# Designing an antibody Fv against phosphoribosylamine–glycine ligase

The target is phosphoribosylamine–glycine ligase from Pseudomonadota, possibly a single domain of it.

Target sequence: MKVLVIGSGGREHALAWRIGKSKRVSKVFVAPGNAGTAQDANLTNIAANGVAEWLAFAKEEKIDLTVVGPRRRWPPA

Starting Fv, with VH and VL each numbered sequentially: VH: EVQLVQSGAEVKKPGESLKISCKGSGYGSSELAIGWVRQMPGKGLEWMGIIDMKDGDTRYSPSFQGQVTISADKSISTAYLQWSSLKASDTAMYYCARAYNYSSPFRFWGQGTLVTVSS VL: DIQMTQSPSSLSASVGDRVTITCRASQSVSKYLNWYQQKPGKAPKLLIYAADTLKSGVPSRFSGSGSGTDFTLTISSLQPEDFATYYCQQIYSSPSTFGQGTKVEVK

Predicted structure:
Amino acid sequence: MKVLVIGSGGREHALAWRIGKSKRVSKVFVAPGNAGTAQDANLTNIAANGVAEWLAFAKEEKIDLTVVGPRRRWPPA
Amino acid sequence: EVQLVQSGAEVKKPGESLKISCKGSGYGSSELAIGWVRQMPGKGLEWMGIIDMKDGDTRYSPSFQGQVTISADKSISTAYLQWSSLKASDTAMYYCARAYNYSSPFRFWGQGTLVTVSS
Amino acid sequence: DIQMTQSPSSLSASVGDRVTITCRASQSVSKYLNWYQQKPGKAPKLLIYAADTLKSGVPSRFSGSGSGTDFTLTISSLQPEDFATYYCQQIYSSPSTFGQGTKVEVK
């Protein structure tokens, strides 16, 4: 399962890290992420910001699950 | 499905003007970035510049700054590459390619437009 | 501008061979390094982005590695459809720049 985490903060890094520990998850992307997520060997930062870029990435990379960080609303699809 | 369709091959003389097009379809075609890449006969790829379709913001390689104009018509999801006065050294294949933004890879490419400039 | 230098410029290989191509940046580009494949008469195609991440649909025999200035594209077992020219590209800073290309030819 491929997962995309939306965010750039420490909360999003911690969330992405926990998701990456699941046996069901094969790849975790973070958009846009931060220096911490860039250093994490199990996470891949992508330069995608805003709904149009997130949707394009998710479609093109065949993301199974998109997760926004705590207290962020997921924009309409 | 994402597609980039470029205008057809051109045969021109030095001094003539030219505008070639790259029409996008699929997700984000009117909002994502389009880059232009030159490939001279038998040579490698050269990054010319990139335009953000959303707001028209444009970045050029210094080698191409002032030599070409990159523009867009968002309403028809189309980017353009334009010369005011062609030179024989402009003979090349020109590709457009789609990226999320200036800092993203070229994920989809047009078929290319061959421009031949000779007297 | 950041110069990208590929090695070798060309190589000859047989089906089944392990092929390694290197790309060196004149200054650090972190992991902002992409690999493209181009066959004669065709547009380039993205294989790898972020130095080591395969684009969806790219065969697992392709892999990328590196960070900073030194990067490697590896084809673990060359297939007939892999004879092509390969380009690296940095997207760390403007202007973006490509390597000069590496042509992989049939032996």

All structures and binding outcomes here are computed predictions, not laboratory measurements.

## Candidate 1

VH Gly28→Leu, in CDR-H1, is expected to enhance affinity over the starting design. Glycine makes no lasting contact, whereas leucine rests against target Ala52 and Ala56. These small helical residues probably offer an accessible nonpolar patch for a larger side chain to cover. This candidate becomes the incumbent, the best design so far.

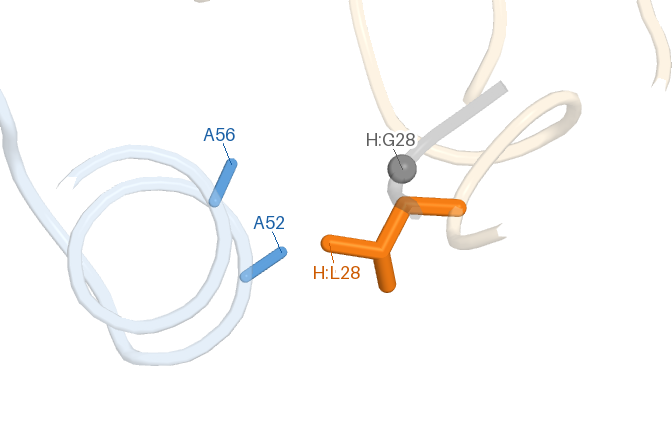
VH Gly28→Leu beside target Ala52 and Ala56, with the old side chain gray, the new one orange and target residues blue. Each close-up shows one of several predicted models, with close polar atoms joined by dashes; the description keeps to bonds found in a majority of the models.

## Candidate 2

With VH Tyr27→Phe, VH Tyr100→Lys and VL Leu54→Val, the modelled interaction gets much weaker. In the incumbent, VH Tyr27 lies against target Ala56, Lys59 and Glu60, while VH Tyr100 in CDR-H3 covers target Glu53, Ala56, Phe57 and Glu60. Both hydrogen-bond to that glutamate. The Fv now binds in a different predicted pose, where none of the new residues holds a contact. Losing the tyrosines is a plausible cause, though not an isolated one. The incumbent stays.

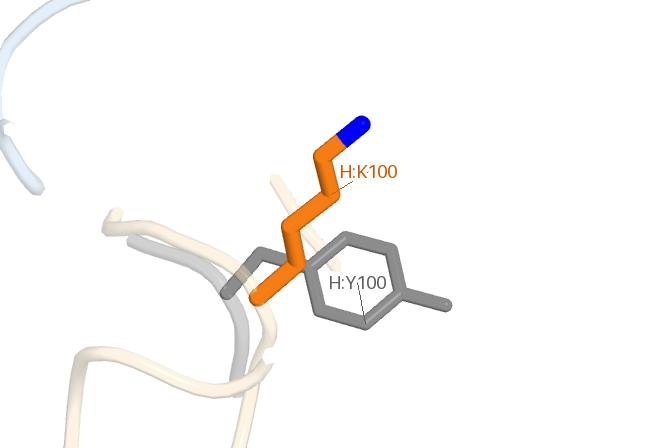
VH Tyr100→Lys, with the old binder laid onto the new pose and no target residue close enough to draw.

## Candidate 3

The pair VH Ser29→Val and VL Thr53→Ser is predicted to be helpful. VH position 29 has no steady contact before or after. In CDR-L2, threonine leans on target Phe29, while serine instead hydrogen-bonds to target Lys27, a natural partner for a hydroxyl. Either replacement could account for the gain, and both enter the incumbent.

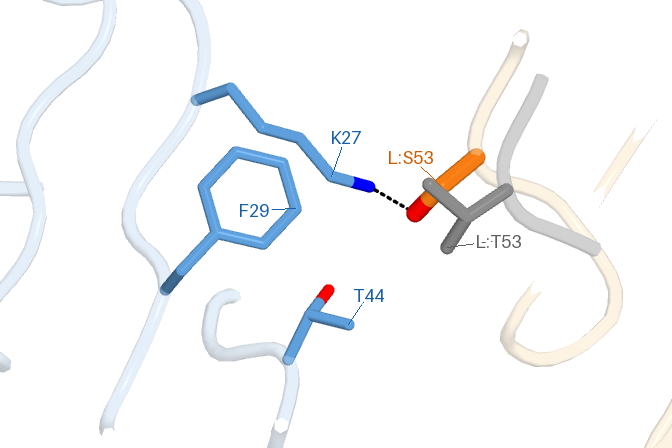
VL Thr53→Ser with target Lys27, Phe29 and Thr44.

## Candidate 4

Combining VH Ser104→Glu, VH Arg107→Pro and VL Ser53→Tyr makes the Fv far less likely to bind, by the model. No reliable pose emerges, so only the old contacts can guide us. VH Ser104 hydrogen-bonds to the backbone of target Ala47, VH Arg107 forms salt bridges with target Glu60 and Glu61, and VL Ser53 bonds to target Lys27. Removing a positive charge and adding a negative one probably suits this acidic surface poorly. All three are discarded.

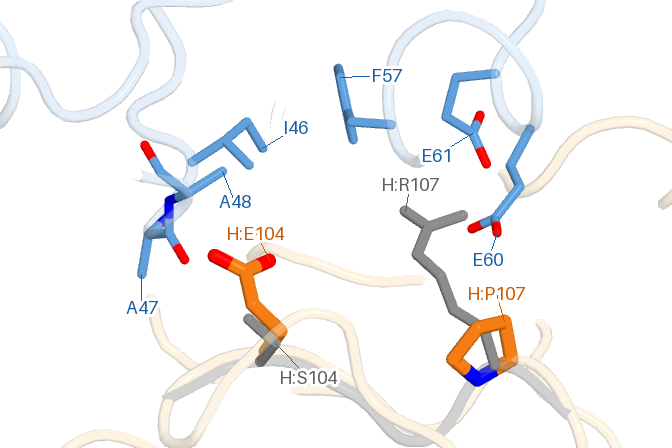
VH Arg107→Pro and Ser104→Glu laid onto the earlier pose, near target Ala47, Phe57, Glu60 and Glu61.

## Candidate 5

VH Leu28→Ile leaves predicted affinity about the same. Isoleucine keeps the contact with target Ala52 but loses Ala56. Meanwhile VH Tyr27 gains a hydrogen bond to the backbone of target Ala56, and VH Glu31 settles against target Ala52, perhaps compensating. Leucine is retained.

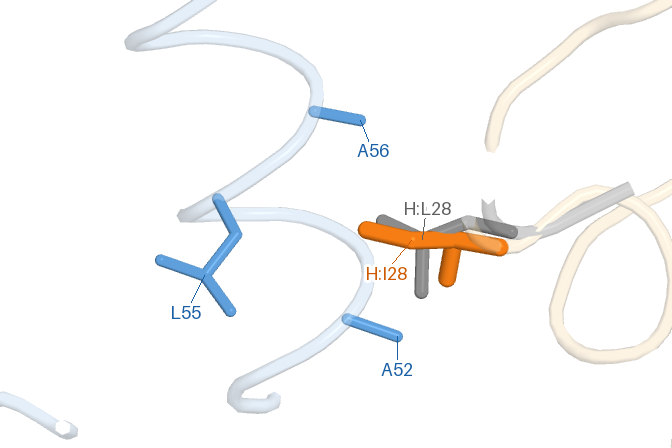
VH Leu28→Ile with target Ala52, Leu55 and Ala56.

## Candidate 6

Together, VH Arg98→Asn and VL Leu54→His are expected to reduce affinity sharply. The model cannot place this Fv with confidence. VH Arg98 normally forms a salt bridge with target Glu60, which the shorter, neutral asparagine cannot supply, whereas VL Leu54 only grazes target Glu61. The arginine is the likelier loss, but the effects are not separated. Neither replacement is kept.

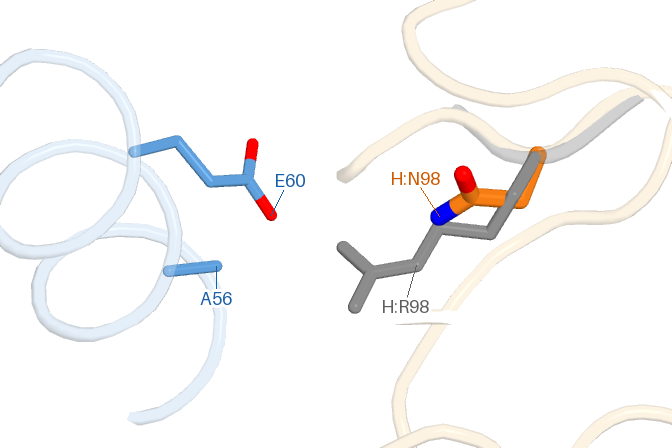
VH Arg98→Asn laid onto the earlier pose, with target Ala56 and Glu60.

## Candidate 7

On its own, VL Leu54→Val is predicted to be harmless. Valine, like leucine, just brushes target Glu61. This suggests that the VH replacements drove the decline in candidate 2. With nothing gained, the incumbent stands.

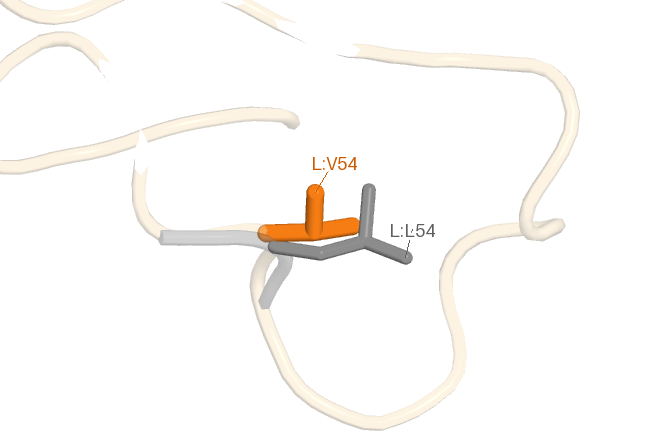
VL Leu54→Val, with no target residue close enough to draw.

## Candidate 8

VL Tyr49→Asp, in the framework, is predicted to be very harmful, and leaves no trustworthy pose. The tyrosine ring lies against target Phe29, Ile46, Phe57 and Glu61, and also hydrogen-bonds to Glu61. Aspartate is probably too small to cover this hydrophobic cluster, and would bring negative charge near the glutamate. Tyrosine stays: framework residues can matter as much as loops.

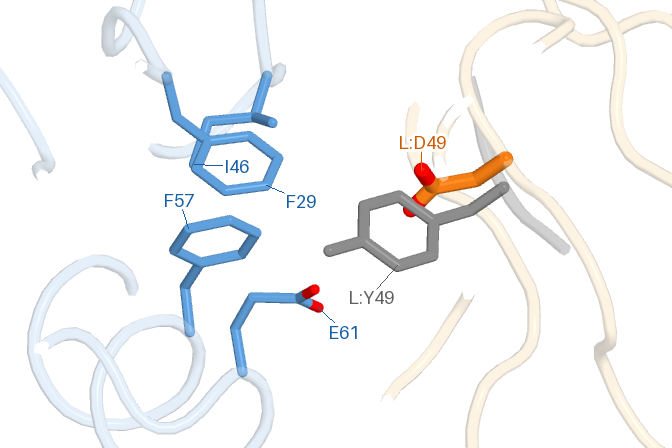
VL Tyr49→Asp with target Phe29, Ile46, Phe57 and Glu61.

## Candidate 9

The modelled interaction gets much weaker with VL Tyr32→Leu, in CDR-L1. Tyrosine only skims target Asn45 and Ala47, and leucine makes no lasting contact. The pose shifts, and VH Ser104 loses its hydrogen bond to the backbone of target Ala47. The faint original contacts do not explain so large an effect. The replacement is dropped.

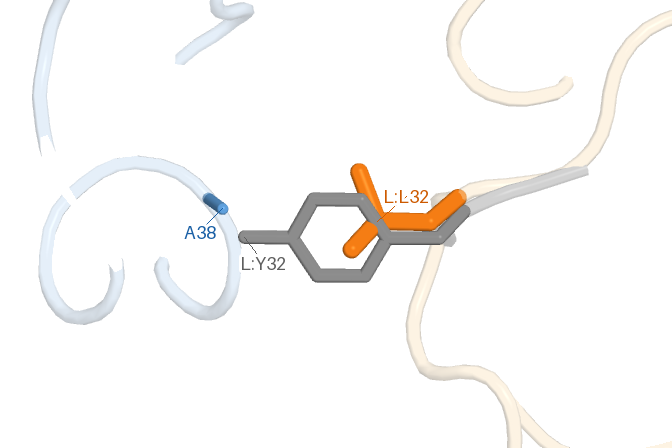
VL Tyr32→Leu, with the old binder laid onto the new pose and target Ala38 drawn.

## Candidate 10

With VH Ala33→Ser, VH Asp52→Ser and VH Ser104→Thr, the Fv is more likely to bind, by the model. VH positions 33 and 52 make no steady contact in either form. Position 104 trades its backbone hydrogen bond for packing against target Ala47, and VH Glu31 gains contact with target Ala52. Threonine's extra methyl may suit the alanine, and removing an aspartate may ease repulsion, but no single replacement can claim the credit. All three join the incumbent.

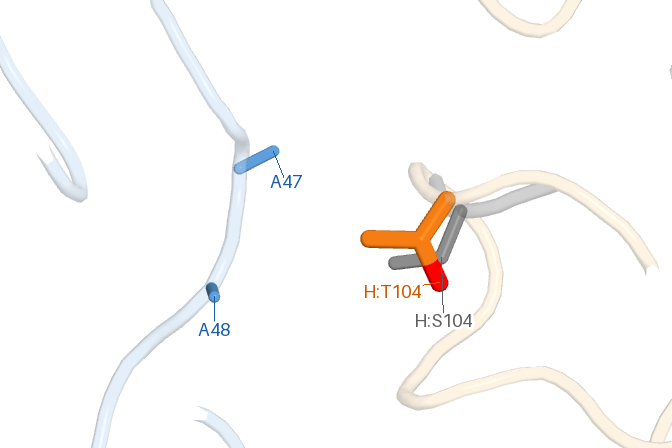
VH Ser104→Thr with target Ala47 and Ala48.

## Candidate 11

VH Gly56→Ser with VH Tyr102→Thr makes no appreciable difference to predicted binding. Neither position, in CDR-H2 and CDR-H3 respectively, engages the target steadily before or after, which probably explains the tolerance. The incumbent is unchanged.

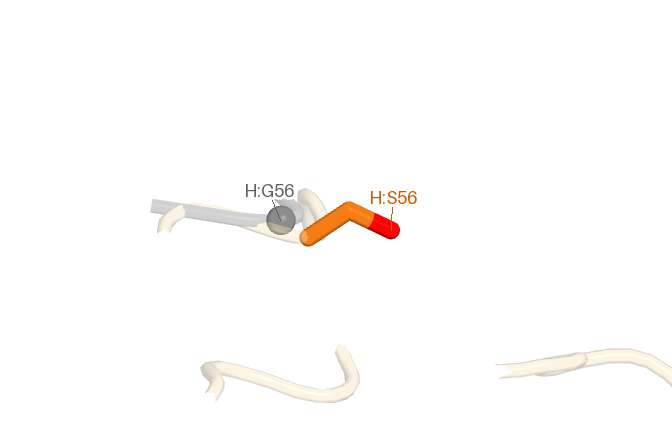
VH Gly56→Ser, with no target residue near enough to show.

## Candidate 12

A large drop in affinity is expected from VH Tyr27→His, VH Leu32→Ile and VL Ser56→Ala. Histidine keeps tyrosine's contacts, including the hydrogen bond to target Glu60. Alanine still touches target Glu61 and preserves the backbone hydrogen bond to it. The visible loss is at VH position 32, where leucine packs against target Ala52 and Glu53 and isoleucine does not. Branching nearer the backbone may spoil the fit, though the other replacements could contribute. None is adopted.

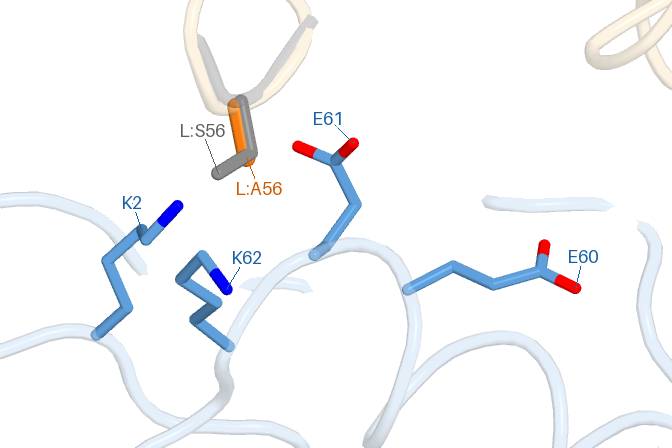
VL Ser56→Ala with target Lys2, Glu60, Glu61 and Lys62.

## Candidate 13

As a group, VH Ala99→Gly, VL Tyr32→Ala and VL Ser94→Leu are predicted to be harmless. Only a faint contact between VL Tyr32 and target Ala47 disappears, and the other two positions make no regular contact. The ring is therefore dispensable in this setting, so the result of candidate 9 may reflect leucine itself or the different surrounding sequence. The incumbent holds.

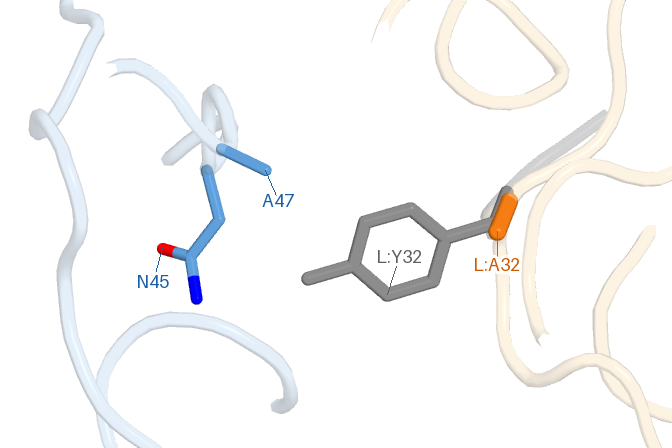
VL Tyr32→Ala with target Asn45 and Ala47.

## Candidate 14

VL Ser94→Leu alone leaves the modelled interaction essentially unchanged. Neither side chain at this CDR-L3 position makes a sustained contact, so the added hydrophobic surface appears to go unused. Serine is kept.

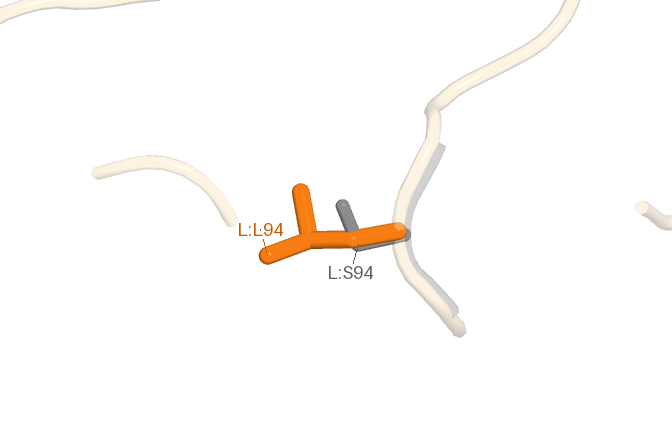
VL Ser94→Leu, with no target residue within drawing range.

## Candidate 15

VH Tyr27→Trp, VH Asn101→Gln and VL Ser53→Asp make binding much less likely, by the model. No dependable pose is found. In the incumbent, VH Asn101 hydrogen-bonds to both target Glu53 and the backbone of target Ala47, an arrangement that a longer amide might disturb. The contacts of VH Tyr27 with the target helix and VL Ser53 with target Lys27 are also at stake, so the cause is unresolved. All three are set aside.

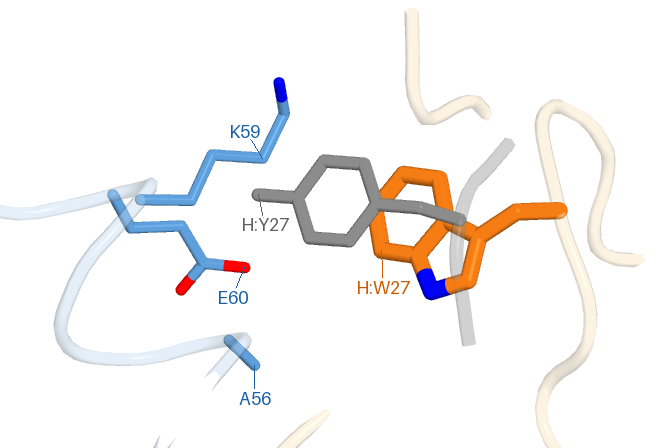
VH Tyr27→Trp laid onto the earlier pose, with target Ala56, Lys59 and Glu60.

## Candidate 16

The combination of VH Tyr27→Asp, VH Tyr100→Trp and VL Ser56→Asp is predicted to be strongly harmful. VH Asp27 forms a salt bridge with target Lys59 but gives up target Ala56 and Glu60. VH Trp100 reaches target Ile46 and still hydrogen-bonds to Glu60, but loses packing on that glutamate and the bond to the Phe57 backbone. VL Asp56 keeps its hold on target Glu61 and adds a salt bridge to Lys62. Exposed ion pairs may be poor compensation for the tyrosines' fit, especially beside target glutamates. The incumbent remains.

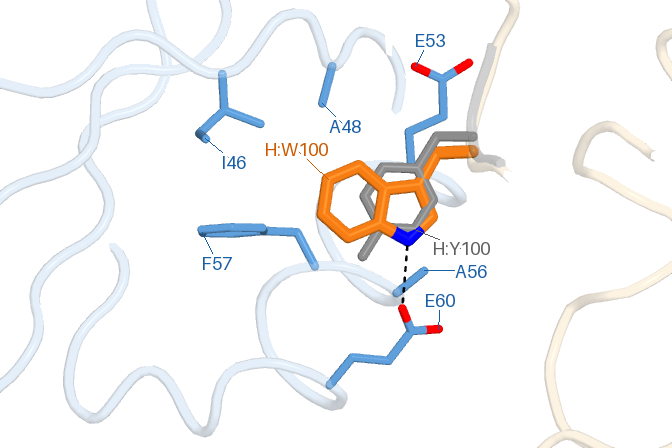
VH Tyr100→Trp with target Ile46, Glu53, Ala56, Phe57 and Glu60.

## Candidate 17

With VH Leu28→Gly, VH Asn101→Thr and VL Ser53→Thr, the modelled interaction gets weaker. Glycine abandons target Ala52 and Ala56, reversing candidate 1. VH Thr101 keeps the bond to the backbone of target Ala47 but loses target Glu53. VL Thr53 touches target Phe29 and bonds to Lys27, so that hydrogen bond is not unique to serine. The VH losses are the likelier explanation, and the incumbent is retained.

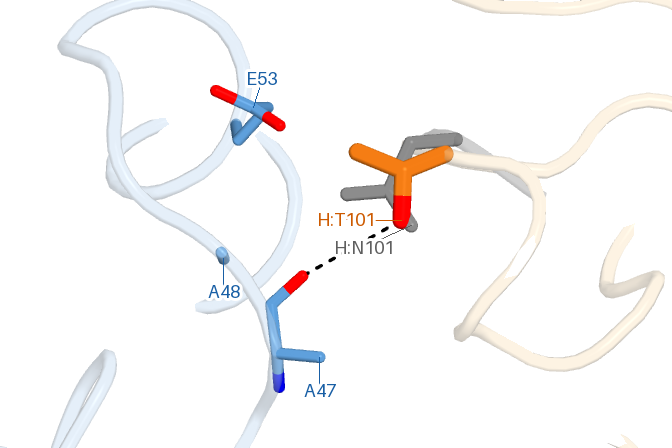
VH Asn101→Thr with target Ala47, Ala48 and Glu53.

## What the predictions favor

The best design is candidate 10, which has a confidently modelled interface and is predicted to bind far better than the start. It carries VH Gly28→Leu, Ser29→Val, Ala33→Ser, Asp52→Ser and Ser104→Thr, plus VL Thr53→Ser.

Final Fv: VH: EVQLVQSGAEVKKPGESLKISCKGSGYLVSELSIGWVRQMPGKGLEWMGIISMKDGDTRYSPSFQGQVTISADKSISTAYLQWSSLKASDTAMYYCARAYNYSTPFRFWGQGTLVTVSS VL: DIQMTQSPSSLSASVGDRVTITCRASQSVSKYLNWYQQKPGKAPKLLIYAADSLKSGVPSRFSGSGSGTDFTLTISSLQPEDFATYYCQQIYSSPSTFGQGTKVEVK

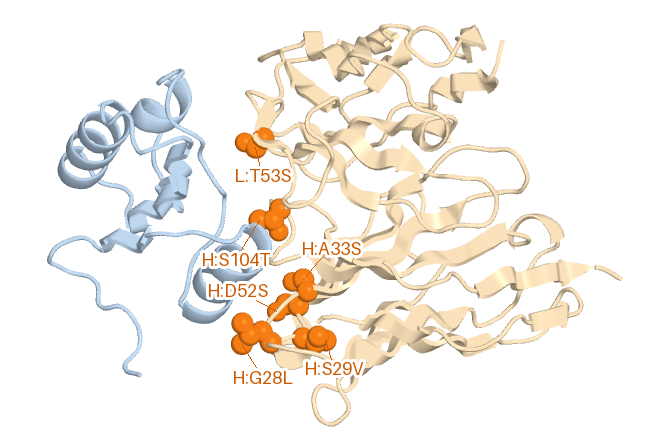
The final complex, with the target pale blue, the binder pale orange and side chains that differ from the start as orange spheres.

The predictions favor covering the target helix around Ala52 and Ala56 with aliphatic side chains: leucine or isoleucine at VH 28, and leucine at VH 32. Target Glu60 and Glu61 are served by VH Arg98 and Arg107, by the backbone at VL 56, and by tyrosines that combine packing with hydrogen bonding at VH 27, VH 100 and VL 49. The last also covers target Phe29, Ile46 and Phe57.

Compact polar residues suit the edges. VH Asn101 links target Ala47 and Glu53, VH Thr104 rests on target Ala47, and VL Ser53 and Asp52 meet target Lys27.

The predictions argue against replacing the three tyrosines or two arginines, adding acids near the target glutamates, and placing leucine at VL 32. Of these positions, only VL 49 and VL 32 were changed singly, so the other warnings rest on combined replacements.